Mutating a minibinder against ribosomal protein bS18-alanine N-acetyltransferase

The target is [ribosomal protein bS18]-alanine N-acetyltransferase from the Terrabacteria group.

Target sequence: MSDDVKVVKVEDVRDFNEIMEIEEKAFAYPYPIDLFIFDFEHHPYSEYYKLMLDDQIIGYCGLWIIFEDVQITTIAVHPDYQGKGYGDKMMEFIINYVKELGCRNITLEVRVSNNKAINFYKKHQFEIVGLRKQYYENGEDAYLMKRDL

Starting binder sequence: MNNDKLYTRDEAKEIVLELVPDEYRDEVEEFFDKIPEEVKIVILGDGEFKSLEEVYKAVGYIKPR

Computed backbone of the complex, before any changes:
Amino acid sequence: MSDDVKVVKVEDVRDFNEIMEIEEKAFAYPYPIDLFIFDFEHHPYSEYYKLMLDDQIIGYCGLWIIFEDVQITTIAVHPDYQGKGYGDKMMEFIINYVKELGCRNITLEVRVSNNKAINFYKKHQFEIVGLRKQYYENGEDAYLMKRDL
Amino acid sequence: MNNDKLYTRDEAKEIVLELVPDEYRDEVEEFFDKIPEEVKIVILGDGEFKSLEEVYKAVGYIKPR
């Protein structure tokens, strides 16, 4: 049996229980589950996707797709599954999906200190296009990164 | 534009409500009232909003990450 992964749209708010386990392991300052649920249920342009290995969620992403403009609000891979190309599979899905929708660009914010994420985004042809001063609650700046489609 | 100030939910609501046409005020108010109270908001933009889409593009939640 090969390790086939599939990207599946999140349709059930209960998926966020499993997603929170990943969020808490992957990030020093995880999103609270109430923010995920609010964004999923009440933001009119939000979409979430989960990366499935068999019955297990091993990664996820959140998008705001507002006409031709896309923002990646979150993207993560379970720590036990990092370094195996699963982040690349998620990003490739996002890029192909929003191209098919006719979108023009993808943006995101990233901590200026997060070199691993910055290099990952550069690998996928994102470029730093701006700086948001004191964007994070601890006062750290964020880079604004953008990829044209 | 660098719009770096952090707002509470209610501060952001007040700002955005003054910048939208009257026809969108109820939907904007309902959206902000559903944001969890502890979430901090950034407003990205530099003027009046002419549509709901501009509001949703401009209003971001702080991402603690």

Every structure here is predicted, and every statement about binding is computed from those structures, with nothing measured.

What happens if we make two mutations in the binder's loops, P to I at position 36 and L to T at position 44? Computed binding goes down, and the starting design remains the current lead. The proline rests against the target's D34 and F38, whereas isoleucine meets D34 and L35. The shorter threonine hardly reaches the target's R132, which leucine lay against. Farther along the binder, P64 loses the target's Y29 and R65 loses its Y31. Thinner nonpolar packing is a plausible cause, but we cannot divide the blame between the mutations.

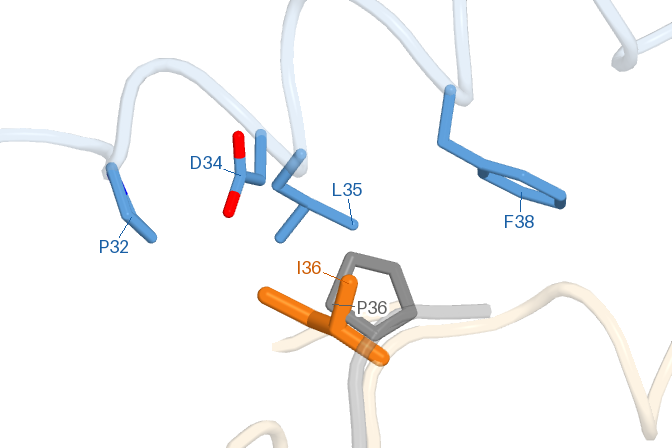
P to I at position 36 beside target D34, L35 and F38, with the old side chain gray, the new one orange and the target's residues blue. Dashes in these pictures mark polar contacts in a single prediction; the text counts only contacts that most of the models share.

How about R to H at position 65, the binder's C-terminal residue? Computed binding stays about level, so we keep the arginine. It forms a salt bridge with the target's E23, lies against F27 and Y31, and hydrogen-bonds to T74 and, through its backbone, to Y29 and R111. Histidine only packs against F27 and T74, while the neighboring binder P64 picks up the target's P30. An impressive polar network can evidently go at little predicted cost, perhaps because a chain end is mobile and water competes for the same partners.

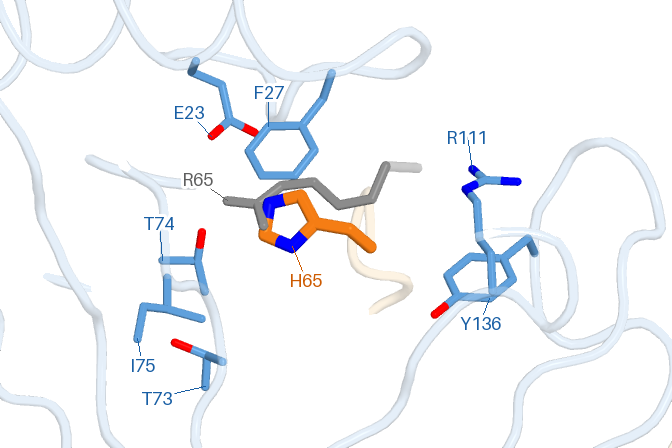
R to H at position 65, with target E23, F27, T74 and R111.

And at the other end of the chain, what does M to E at position 1 do? Computed binding hardly moves, and the mutation is set aside. Neither side chain makes lasting contact with the target, so the new negative charge probably just faces water.

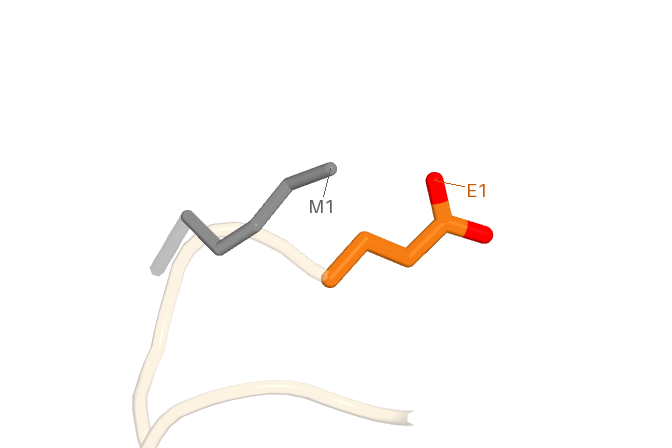
M to E at position 1, with the old binder laid onto the new pose and no target residue close enough to draw.

Suppose we try P to F at position 64, in the binder's tail? There is no real change in computed binding, and the proline stays. Both residues lie against the target's Y29 and Y31. Phenylalanine also reaches P32, but the backbone hydrogen bond to R111 disappears. The gain and the loss may simply cancel.

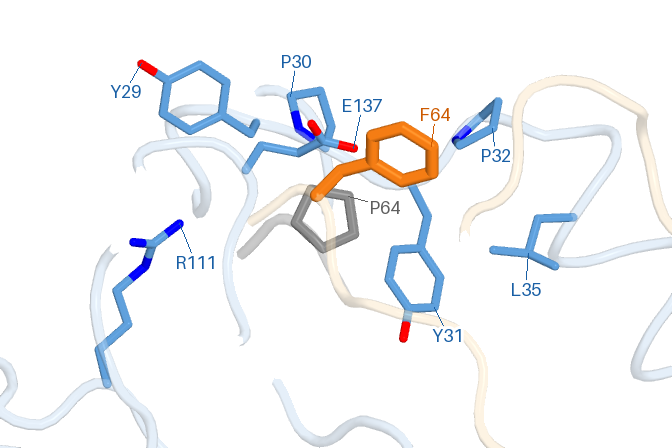
P to F at position 64, with target Y29, Y31, P32 and R111.

What if I to R at position 62 comes together with R to I at position 65? Computed binding is much as before, so neither is kept. Arginine at 62 preserves isoleucine's packing against the target's Y135 and adds a hydrogen bond to it. Isoleucine at 65 gives up all of the old arginine's partners and touches the target's E137 instead. The two effects could offset each other, or both could be small.

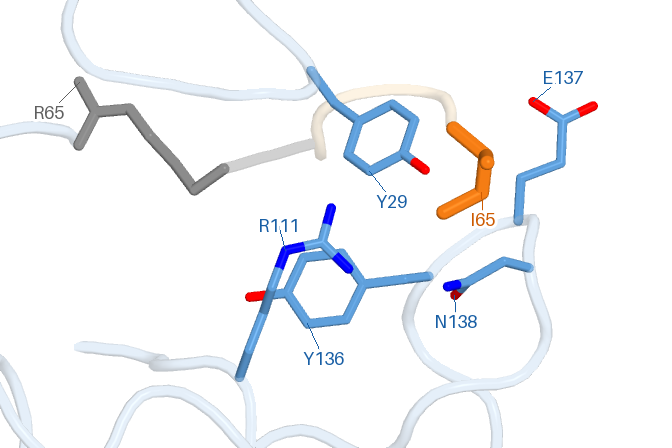
R to I at position 65, with the old binder laid onto the new pose, among target Y29, R111, Y136 and E137.

Now take D to Y at position 4, in a loop near the binder's N-terminus: what do you expect? Computed binding holds steady, and the current lead is unchanged. Aspartate only grazes the target's R132 and K133, while tyrosine lies against R132 and hydrogen-bonds to it. Aromatic rings often pair well with arginine, yet this added contact brings no predicted benefit.

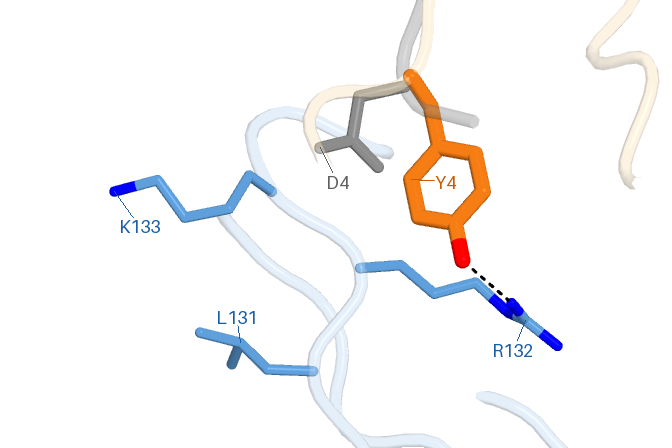
D to Y at position 4, with target L131, R132 and K133.

What does the tail make of R to M at position 65? Again computed binding is essentially unchanged, and arginine is retained. Methionine is long and flexible but uncharged, and it settles against the target's Y29 and E137 without the salt bridge or hydrogen bonds. The binder's P64 loses Y29. With no second mutation to compensate, this is further evidence that the salt bridge to the target's E23 is dispensable.

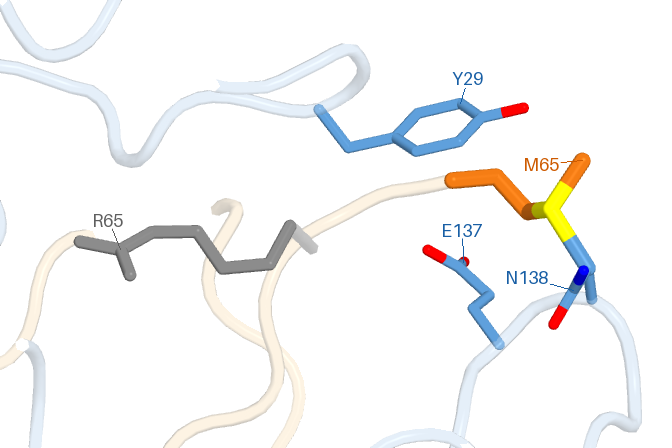
R to M at position 65, with the old binder laid onto the new pose, near target Y29, E137 and N138.

How does L to Q at position 6, in the N-terminal loop, fare? Computed binding goes up, and this design becomes the current lead. Leucine merely brushes the target's loop at Q134 and Y135, whereas glutamine hydrogen-bonds to the backbone of both. The backbone of the binder's Y61 also gains a hydrogen bond to the target's Y135. An exposed stretch of backbone offers polar groups that an amide can satisfy and a hydrocarbon cannot, which is the likely reason for the gain.

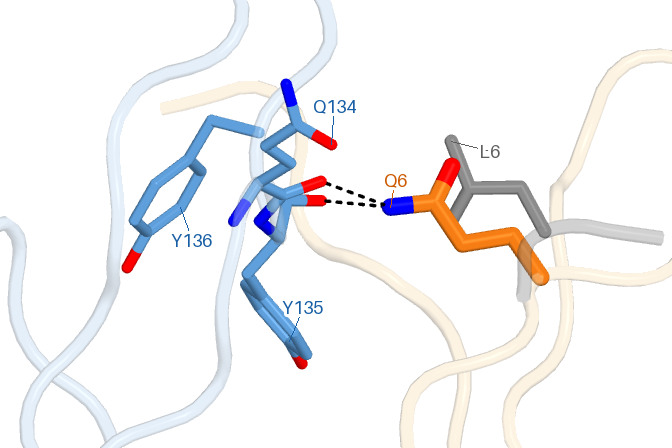
L to Q at position 6, with target Q134, Y135 and Y136.

What about F to T at position 31, in the binder's second helix? This time computed binding goes down, so phenylalanine stays. Its ring presses against the target's F38 and H43. Threonine is too short to do more than skim F38, and it loses H43. We can infer that this aromatic patch needs a large nonpolar partner.

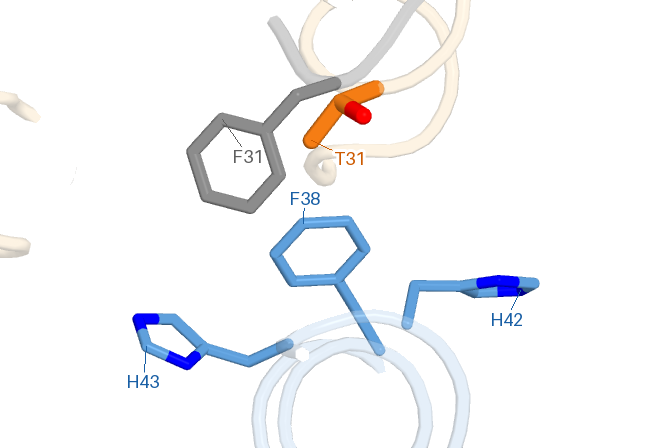
F to T at position 31, with target F38, H42 and H43.

Does V to L at position 59, in the loop after the third helix, make a difference? Computed binding goes down, and the mutation is dropped. Valine and leucine both sit at the very edge of contact with the target's W64, so the contacts do not explain the result.

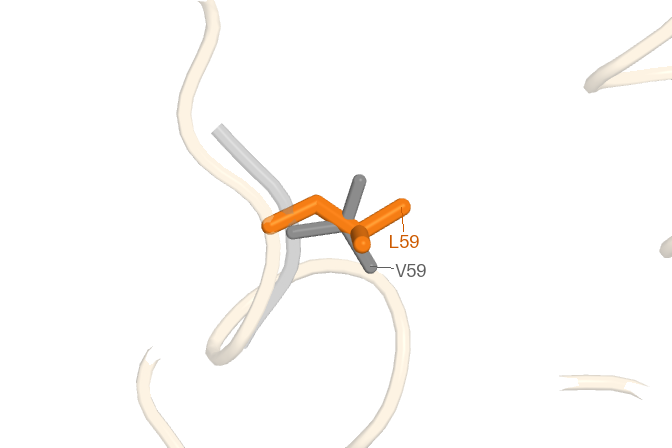
V to L at position 59, with no target residue close enough to draw.

What follows from I to M at position 35, in the loop after the second helix? Computed binding goes up, and methionine joins Q6 in the current lead. Old and new side chains both lie against the target's F38, but the neighboring binder P36 now reaches the target's L35 as well. Methionine is unbranched and pliable, and it may let this loop settle more closely onto the target's helix.

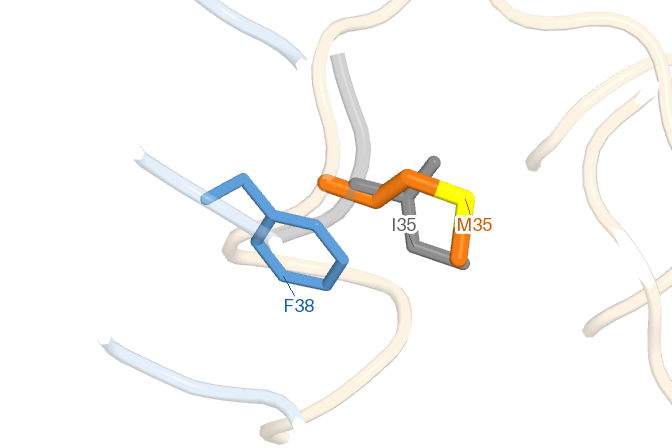
I to M at position 35, with target F38.

On this background, what does R to H at position 65 do? Computed binding comes out about the same, and the current lead stands. Histidine replaces the salt bridge to the target's E23 with a hydrogen bond, keeps F27 and touches Y31, but loses the bonds to Y29, T74 and R111. Elsewhere, binder F31, K57 and Y61 gain contacts with target H42, E68 and H43 respectively, while binder V42 and L44 lose target Y135 and R132. Contacts can reshuffle widely with no net predicted effect.

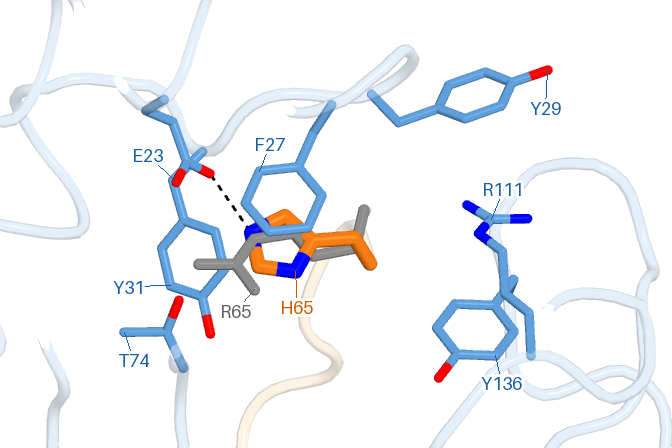
R to H at position 65, with target E23, F27, Y29, Y31 and T74.

What if we pair P to S at position 36 with V to R at position 39, in the same loop? Computed binding goes down sharply, and both are discarded. In the current lead, the proline lies against the target's D34, L35 and F38, and the valine against L35. After the mutations, the binder cannot be placed on the target with any confidence, so there are no new contacts to trust. Serine loosens the backbone and arginine brings charge to a greasy patch, and either or both could be responsible.

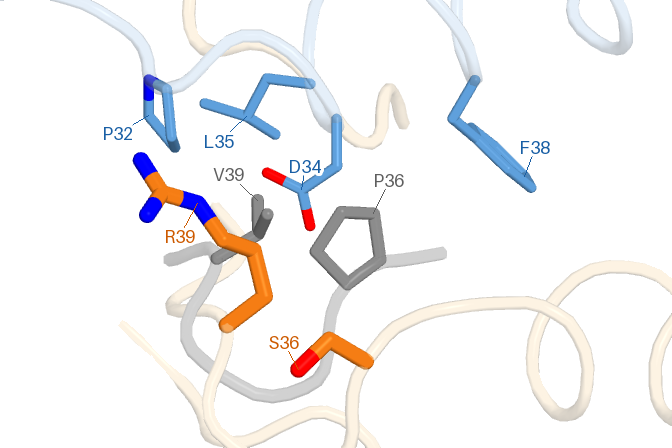
V to R at position 39 and P to S at position 36, with target D34, L35 and F38.

Where do Q to E at position 6 and R to W at position 65 take us? Computed binding goes down, leaving the current lead in place. Glutamate loses glutamine's hydrogen bonds to the backbone of the target's Q134 and Y135 and finds no steady partner. Tryptophan lies against the target's F27, T73 and T74, without arginine's polar bonds. Since position 65 has tolerated other residues, suspicion falls on glutamate, which cannot donate a hydrogen bond as an amide can. The bulk of tryptophan is not ruled out, however.

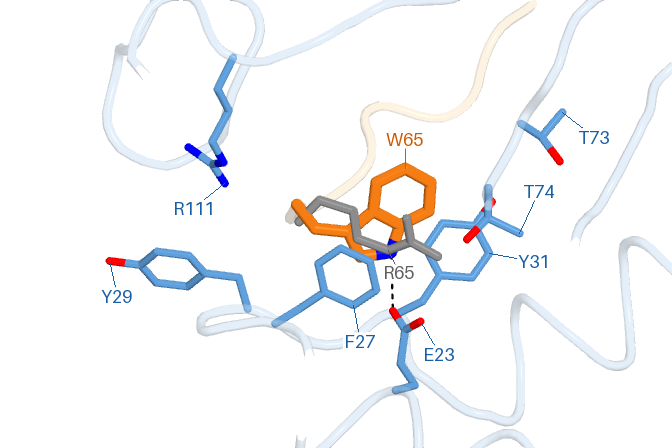
R to W at position 65, with target E23, F27, T73 and T74.

And V to F at position 39 together with V to N at position 42, both in loop positions? Computed binding goes up by a large margin, and both enter the current lead. Valine at 39 touches only the target's L35, while phenylalanine spans L35 and F38. Asparagine at 42 lies against the target's Y135, as valine did. Binder F31, Y61 and I62 gain target H42, H43 and Y31 respectively, although binder Q6, K34 and P36 lose their hold on target Q134, F38 and D34. Fuller coverage of the hydrophobic helix face is an attractive explanation, but neither mutation is tested alone, so the credit belongs to the pair.

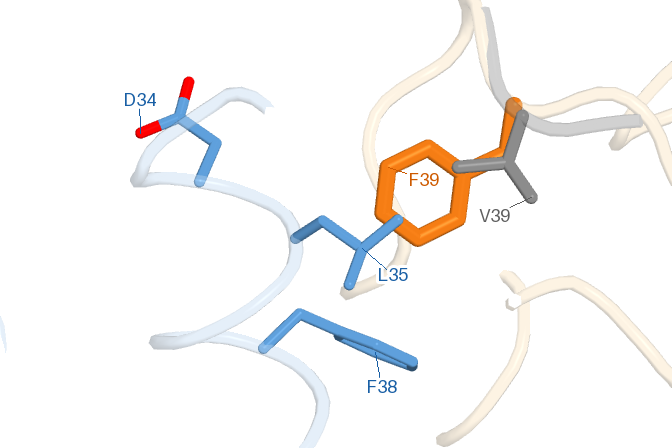
V to F at position 39, with target D34, L35 and F38.

What comes of G to V at position 60 with Y to E at position 61, leading into the binder's tail? Computed binding goes down steeply, and neither is carried forward. The tyrosine sits among the target's F38, D39, H43 and W64 and hydrogen-bonds to D39. Glutamate touches L35 and W64, but it removes the ring and sets a negative charge beside the negative D39. Valine at 60 only brushes the target's W64 and Y135, and it may strain a backbone shape that glycine allows. Other contacts shift too, with binder F31 losing target H42, and binder I62 trading target Y31 and L35 for Y135. Repulsion and lost aromatic packing are likely causes, though the two mutations cannot be separated.

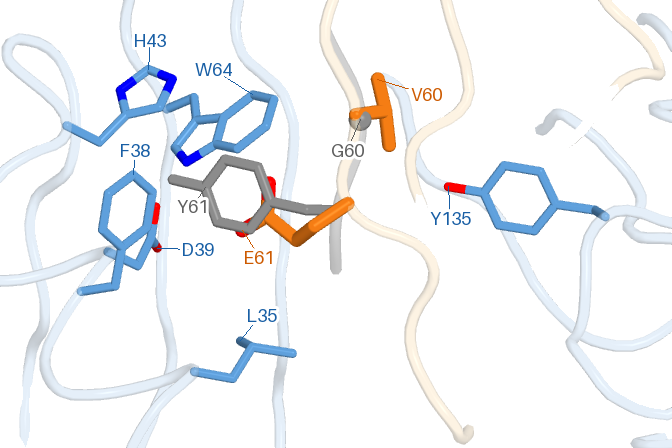
Y to E at position 61 and G to V at position 60, with target F38, D39, H43 and W64.

The best design overall carries L to Q at position 6, I to M at position 35, V to F at position 39 and V to N at position 42. Its computed binding is far above that of the start, and its interface is predicted with confidence.

Final binder sequence: MNNDKQYTRDEAKEIVLELVPDEYRDEVEEFFDKMPEEFKINILGDGEFKSLEEVYKAVGYIKPR

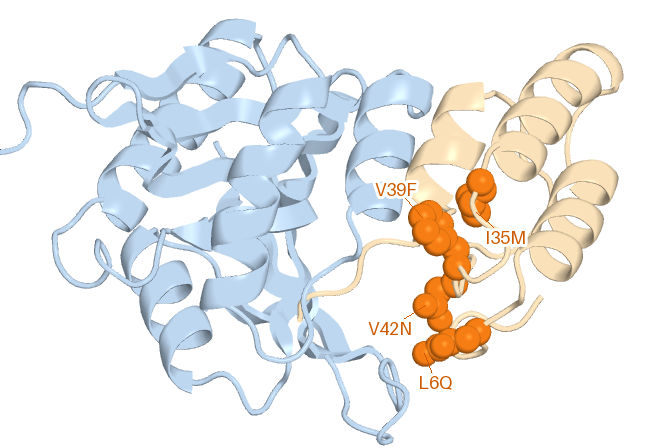
The whole final complex, with the target pale blue, the binder pale orange and the side chains that differ from the start as orange spheres.

So what does this target want from a binder? The predictions chiefly favor nonpolar cover for the target's L35 and F38 and the nearby H42 and H43. The binder supplies it with an aromatic ring at 31, a flexible methionine at 35, proline at 36 and phenylalanine at 39, the last supported only in combination with asparagine at 42. They also favor tyrosine at binder position 61, which packs against the target's W64 while bonding to D39, and a neutral amide at 6 for the target's backbone around Y135. Binder E53, Y56 and K57 cover the target's H43 to Y45 and its I66, F67 and D69, but their importance is untested.

The predictions argue against a small polar residue at binder position 31 and against leucine at 59. On the weaker evidence of paired mutations, they also discourage acidic residues at 6 and 61, small polar or charged residues at 36 and 39, and replacing G60 or L44. Binder positions 1, 4, 64 and 65 appear tolerant, and their contacts seem to matter less for computed binding than a close fit against the target's hydrophobic helix face.